The target is a plasmid stabilization system protein from the Terrabacteria group.

Target sequence: MTFQVEITPIAEAQIEQAYRWYRERNPEFADRWFRGLMNTIATLQEKPQRCALAVEHEIFPEEVRQLLYGKAKNVYRVLFAIRDDTVYVLYVRHSSQAPLTLNDVEELRGGI

Starting nanobody, numbered sequentially along the chain: EVQLVESGGGLVQAGGSLRLSCAASGFTISGANVYWYRQAPGKEREWVAAIYWDDGTEYADSVKGRFTISRDNSKNTVYLQMNSLKPEDTAVYYCNVLRKRRGGSRRFYWGQGTQVTVSS

Co-folded model of the target and the binder:
């Protein structure tokens, strides 16, 4: 089964924040990082259930899975849910950030 | 509605050439990032080439020097010129864009693909 893949406004904002941080330091790397991230997210069109549940999956009312992107100190967790025929990328967080809590989720949703 | 239609695939002998087309409708290809991917049977879909909003291009190492991506804005079409084809290039080739939906989210749009078969 081939899935539709969508990026939510919250995830988009998180991607933009990371991109701006890289852009200020190394624009060429920032562009490559962004392109690689988009390519990796696009692979969720095929067999998204291959990805493990996120470490904080229990705080969500649905299964939330993670896809890792990057190397060494630049590893990101792409958190997504599968809903019918669509994968929704919900959050994109650096691997050094603590797992999401219910309070974090409420603050992120309220800030939109 | 955003749509992509790939064409130009076929059977070709190793060392041969093909040009694939990705015709877009529902948006203007000018200023868009457009990507080519391929998928061999039993394998994961892999990125092949990209043309960016500024006409910059990028290629996977496996195709560098053999494939060329280009854009024709008058035809709203992106091309993939494939030269010096090898049996390992055999795959279904897809083009792809990321575009905003009504409602704020962004969605990846894929064409249905075009088969490329390279015989040894």
């Amino acid at each position: 089964m081939t899935f539709q893949v969508e990026i939510t406004p919250i995830a988009e904002a998180q991607i933009e924040q990371a991109y701006r941080w890289y852009r200020e330091r190394n624009p060429e790397f920032a562009d490559r990082w962004f392109r690689g991230l988009m390519n990796t997210i696009a692979t969720l069109q095929e067999k998204p259930q291959r990805c493990a549940l996120a470490v904080e999956h229990e705080i969500f009312p649905e299964e939330v899975r993670q896809l890792l992107y990057g190397k060494a100190k630049n590893v990101y967790r792409v958190l997504f849910a599968i809903r019918d025929d669509t994968v929704y990328v919900l959050y994109v967080r650096h691997s050094s950030q603590a797992p999401l809590t219910l309070n974090d989720v409420e603050e992120l949703r309220g800030g939109i | 509605e955003v749509q992509l239609v790939e064409s130009g695939g076929g059977l070709v002998q190793a060392g041969g050439s093909l040009r694939l087309s990705c015709a877009a409708s529902g948006f203007t290809i000018s200023g868009a990032n457009v990507y080519w991917y391929r998928q061999a049977p039993g394998k994961e879909r892999e990125w092949v080439a990209a043309i960016y909003w500024d006409d910059g291009t990028e290629y996977a190492d496996s195709v560098k020097g053999r494939f060329t991506i280009s854009r024709d804005n008058s035809k709203n079409t992106v091309y993939l010129q494939m030269n010096s084809l090898k049996p390992e290039d055999t795959a279904v080739y897809y083009c792809n864009v990321l575009r905003k939906r009504r409602g704020g989210s962004r969605r990846f749009y894929w064409g249905q693909g075009t088969q490329v078969t390279v015989s040894s």

All structures and outcomes here come from computational prediction rather than measurement.

Q: In the binder's CDR3 loop, Arg101 forms a salt bridge with target Glu6, while Phe108 pairs backbones with target Val5 and nestles among Val5, Ile7, Met38, Ile41 and Ala42. What do R101N and F108W do?

A: Predicted binding is reduced, and the binder cannot be placed reliably. Asparagine lacks the charge that attracts Glu6, and tryptophan may be too bulky for the hydrophobic patch.

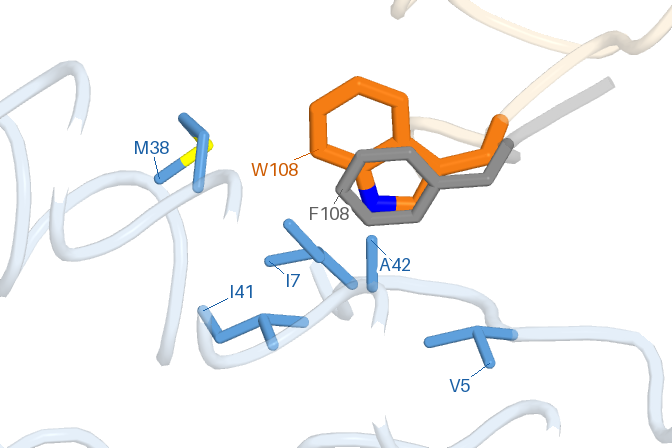
F108W is shown with target Val5, Ile7, Met38, Ile41 and Ala42 (old side chain gray, new orange, target blue). These views use one predicted model apiece and draw its polar contacts as dashes; the text counts only contacts that most of the models share.

Q: Binder Gly104 only grazes target Pro9 and Glu12. How does G104M fare with F108D, at the hydrophobic patch?

A: The modelled interaction gets weaker, with no dependable structure. Burying a charged aspartate among nonpolar side chains is probably costly, though the methionine may contribute.

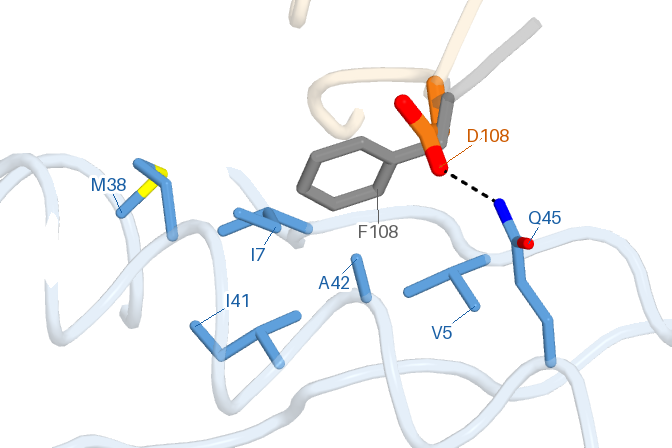
F108D is shown with target Val5, Ile7, Met38 and Ile41.

Q: Binder Tyr35 brushes target Asn39, and binder Arg107 lies against target Gln4 and forms a salt bridge with Glu6. What follows from Y35I and R107N?

A: Predicted affinity decreases. The new contacts are uncertain, but removing a positive charge beside Glu6 is a plausible cause.

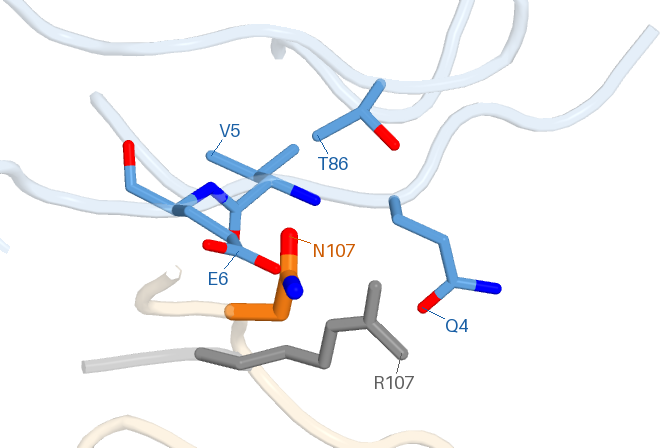
R107N is overlaid on the earlier pose, near target Gln4, Val5, Glu6 and Thr86.

Q: Binder Ser105 hydrogen-bonds to target Glu6, the partner of Arg107. What happens with S105P and R107Y?

A: This variant is predicted to bind worse, and its position is unresolved. Proline lacks serine's hydroxyl and tyrosine lacks arginine's charge, so both links to Glu6 may suffer.

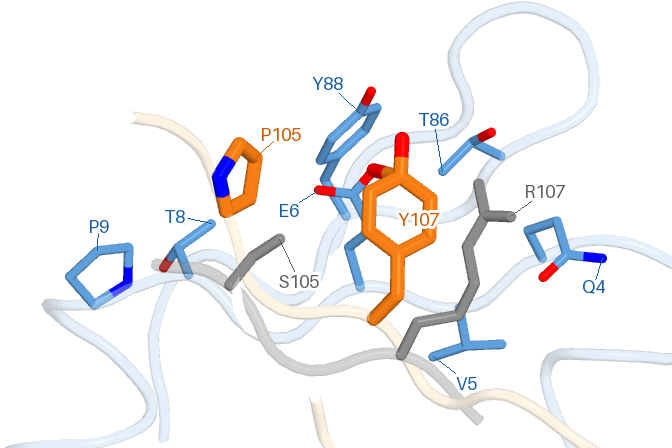
R107Y and S105P appear with target Gln4, Glu6, Thr8 and Pro9.

Q: Binder Glu58 pairs with the charge of target Arg35, and binder Leu98 touches target Ile7. What is the effect of E58D and L98F?

A: Predicted binding is reduced, leaving no trustworthy pose. Charge and hydrophobicity are preserved, which suggests a problem of reach or shape.

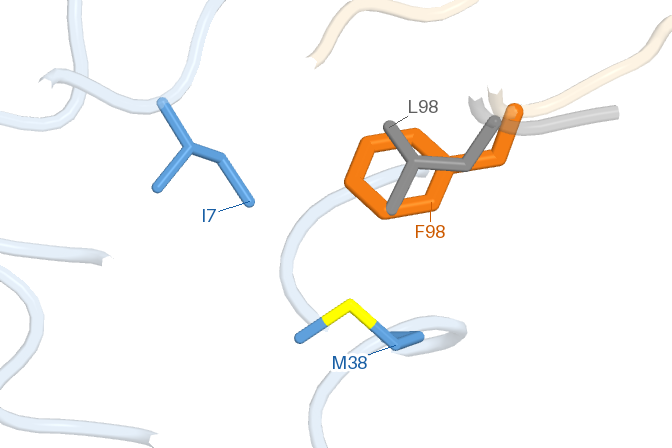
L98F is shown with target Ile7 and Met38.

Q: E58W replaces the binder's partner for target Arg35, and F108Y adds a hydroxyl to the ring in the hydrophobic patch. How does the pair perform?

A: The modelled interaction weakens, again without a reliable structure. Either the missing salt bridge or a buried hydroxyl could be responsible.

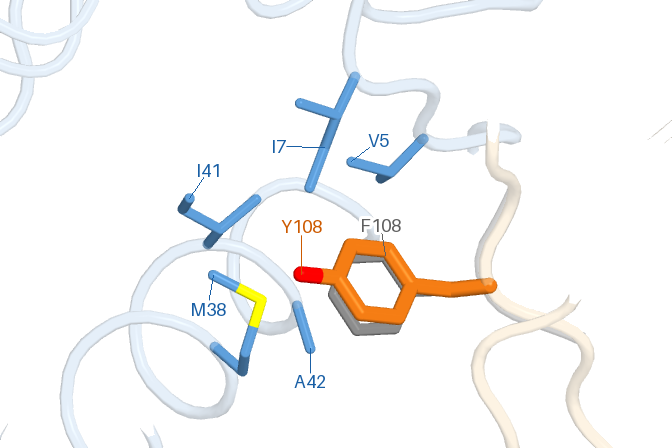
F108Y is overlaid on the earlier pose, among target Val5, Ile7, Met38 and Ile41.

Q: What about S105D, where serine bonds to target Glu6, together with F108L at the hydrophobic patch?

A: Predicted affinity decreases, and the starting design remains the current lead. The contacts are unclear, but aspartate may repel Glu6, and leucine may cover the patch less fully.

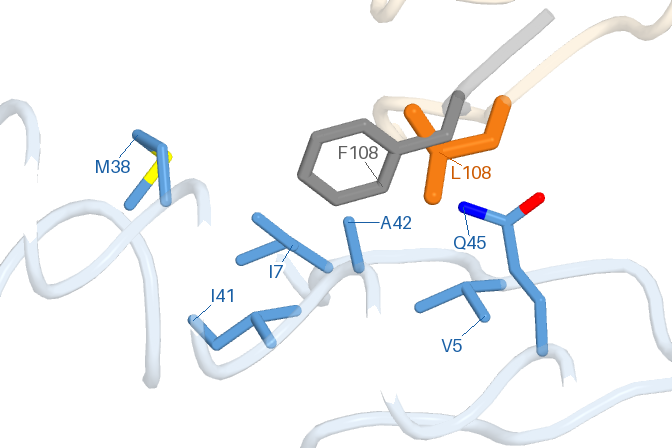
F108L is shown with target Val5, Ile7, Met38 and Ile41.

Q: Binder Gly56 in CDR2 and Lys100 in CDR3 make no consistent target contact. What do G56I and K100L bring?

A: Predicted binding is greatly improved, and this variant becomes the current lead. Ile56 rests against target Arg35 and Leu100 against target Glu12, plausibly because even charged side chains have nonpolar stems.

The binder also shifts. Its Tyr35 and Tyr52 now hydrogen-bond to target Asn39, and its Glu44 pairs with target Lys47, while its Glu58 and Leu98 leave their earlier partners. The gain cannot be assigned to either change alone.

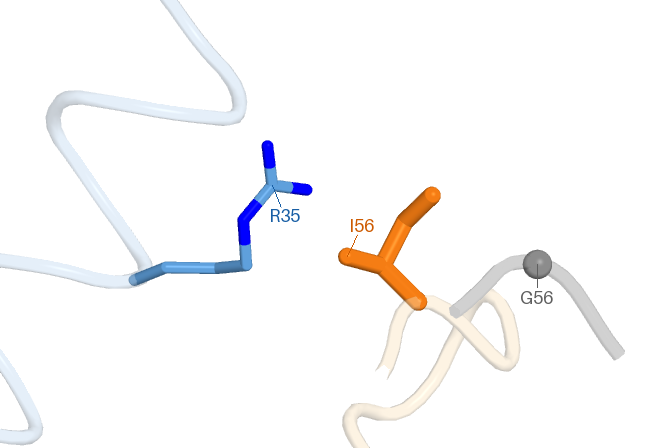
G56I is shown with target Arg35.

Q: Binder Tyr52 now leans on target Arg35 and bonds to Asn39, while binder Gly104 skims target Thr8, Pro9 and Glu12. How do Y52E and G104A fare?

A: Predicted affinity decreases sharply, and no clear pose emerges. Losing the tyrosine's ring and hydrogen bond is a likely cause, although alanine could also restrict the loop.

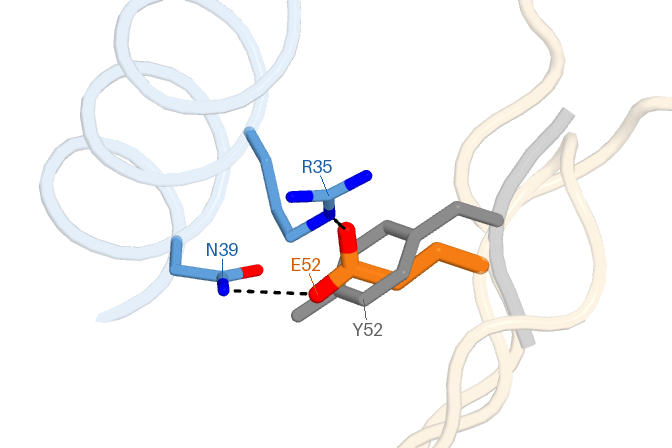
Y52E is shown with target Arg35 and Asn39.

Q: Binder Ser105 sits against target Glu6, Thr8 and Pro9. Binder Arg106 pairs backbones with target Ile7 and forms a salt bridge with Glu12. What do S105T and R106L do?

A: The variant is predicted to bind worse. Leu106 keeps the backbone bond and packing but cannot pair charges, Thr105 touches only Glu6, and binder Arg101 loses its bridge to Glu6. Weaker charge attraction may explain the result.

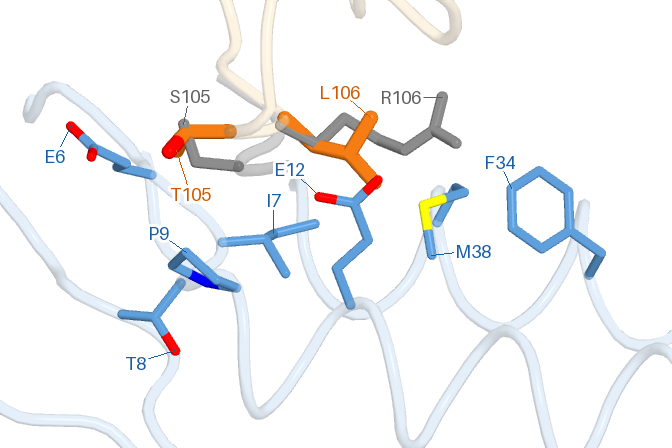
R106L and S105T appear with target Glu6, Ile7, Thr8, Pro9 and Glu12.

Q: Binder Leu100 and Arg106 both contact target Glu12. What comes of L100Q with R106Y?

A: The modelled interaction gets much weaker. Gln100 finds no lasting partner, Tyr106 keeps the backbone bond without the salt bridge, and binder Tyr35 loses its bond to target Asn39. These losses apparently outweigh a new bridge from binder Arg45 to target Glu46.

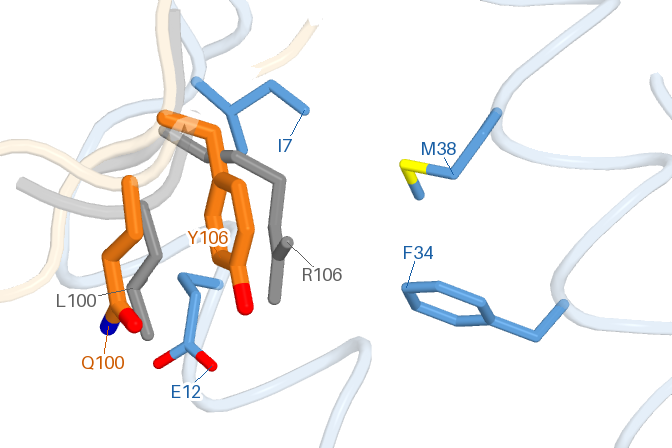
R106Y and L100Q appear with target Ile7, Glu12, Phe34 and Met38.

Q: Binder Asn33 in CDR1 only just reaches target Met38, and binder Glu58 now grazes target Asn39. What is the effect of N33F and E58D?

A: Predicted affinity increases, and both changes join the current lead. Phe33 settles against target Phe34 and Met38, while Asp58 has no stable contact. An aromatic ring covering nonpolar helix surface is the likelier explanation, though the changes are not tested separately.

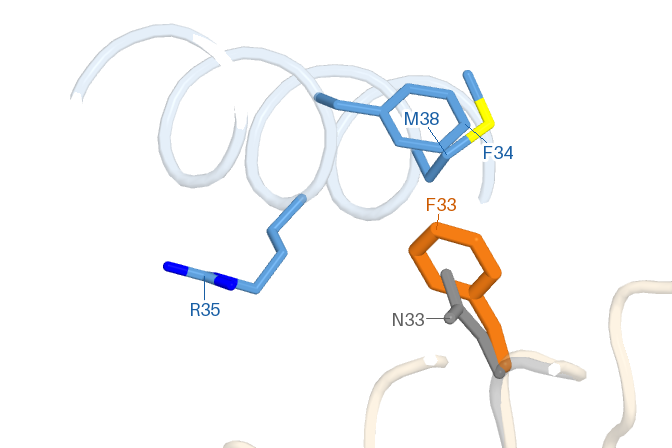
N33F is shown with target Phe34, Arg35 and Met38.

Q: Binder Leu98 now touches target Met38, and binder Ser105 still meets target Glu6, Thr8 and Pro9. How do L98Y and S105R perform?

A: Predicted binding is reduced. Tyr98 reaches target Ile7 as well as Met38, and Arg105 bridges to Glu6. However, binder Arg101 loses its own bridge and the serine's packing disappears, so the new contacts may merely displace useful ones.

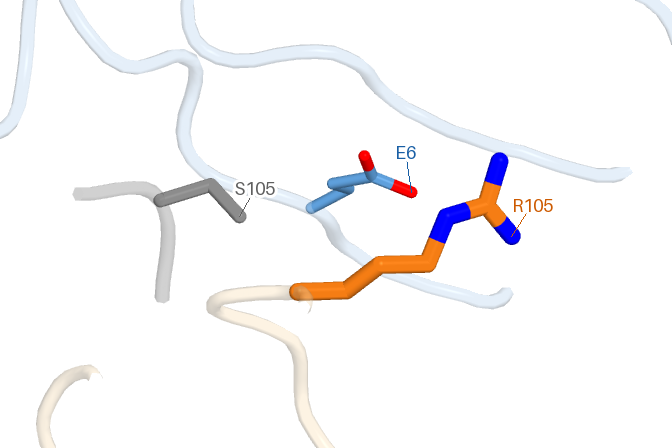
S105R is shown with target Glu6, the old binder overlaid on the new pose.

Q: Binder Gly104 and Ser105 both lie by target Thr8 and Pro9. What happens with G104V and S105D?

A: The modelled interaction gets weaker. Neither new residue holds a contact, and binder Arg101 loses its bridge to target Glu6, despite some gains elsewhere in CDR3. Valine may strain the loop, and Glu6 may repel aspartate.

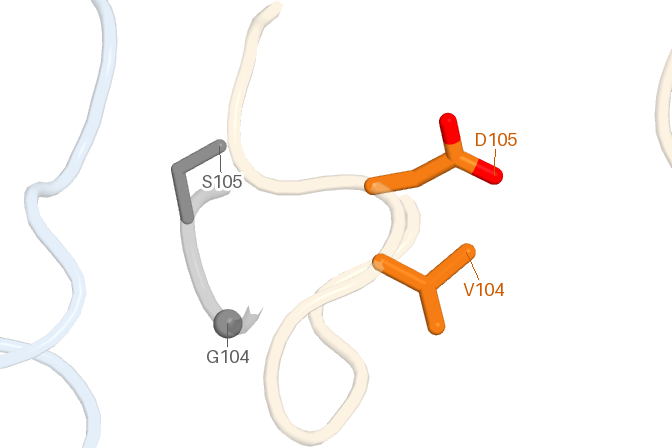
S105D and G104V are shown with the old binder overlaid on the new pose.

Q: S105I and R106P replace binder residues that run along target Glu6 to Pro9 and reach Glu12. What is the result?

A: This variant is predicted to bind far worse. Ile105 makes only glancing contact, and Pro106 keeps the backbone bond to target Ile7 but has no charge. Binder Arg101 switches from Glu6 to Glu12, which binder Leu100 leaves, suggesting a poorly fitting loop.

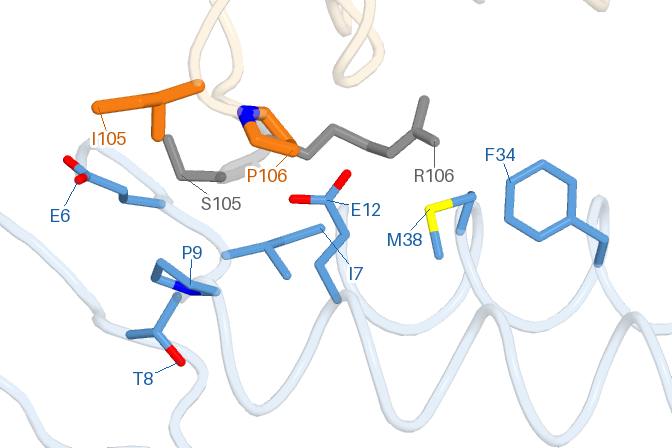
R106P and S105I appear with target Glu6, Ile7, Thr8, Pro9 and Glu12.

Q: Binder Trp53 covers target Asp31, Phe34 and Arg35, while binder Gly103 brushes target Pro9. What do W53E and G103W do?

A: Predicted binding is greatly reduced. Neither replacement engages the target consistently, and binder Asp54 and Arg101 lose their bridges to target Arg35 and Glu6, respectively. Trading a broad ring for a negative charge near Asp31 probably hurts, and Trp103 may distort CDR3.

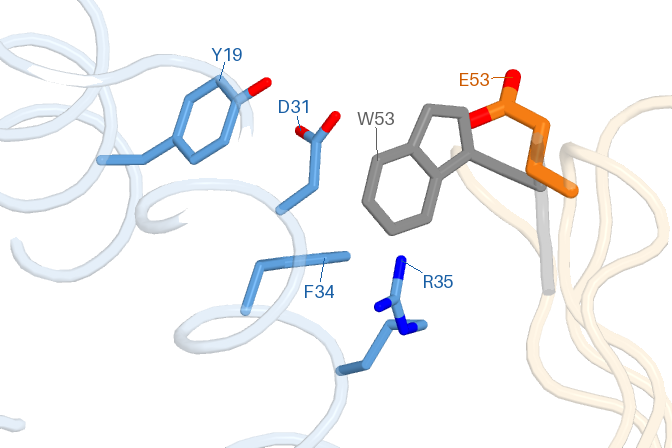
W53E is shown with target Tyr19, Asp31, Phe34 and Arg35.

The best design overall carries N33F, G56I, E58D and K100L, and is predicted to bind far better than the start: EVQLVESGGGLVQAGGSLRLSCAASGFTISGAFVYWYRQAPGKEREWVAAIYWDDITDYADSVKGRFTISRDNSKNTVYLQMNSLKPEDTAVYYCNVLRLRRGGSRRFYWGQGTQVTVSS

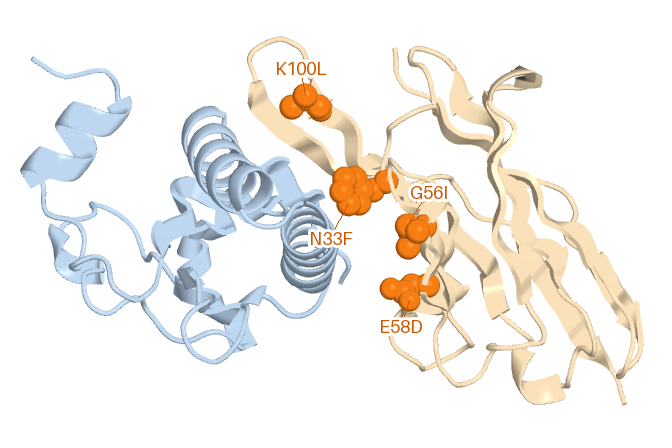
The final complex shows the target in pale blue and the binder in pale orange, with changed side chains as orange spheres.

The predictions favor a binder whose CDR3 pairs backbones with the target strand at Val5 and Ile7. On the binder, that means phenylalanine at 108 for the hydrophobic patch, a small serine at 105, and arginines at 101, 106 and 107 facing target Glu6 and Glu12. The target helix from Asp31 to Asn39 suits aromatic binder residues: Phe33 and Trp53 for packing, and Tyr35 and Tyr52 for hydrogen bonds. Nonpolar binder residues at 56 and 100 appear to add useful contact, while framework Trp110 bonds to target Gln45.

The predictions disfavor acidic replacements for the contacting aromatics, removal of those arginines, and every substitution tried at binder positions 98, 103 to 105 and 108. Because all changes come in pairs, each single-position preference remains an inference.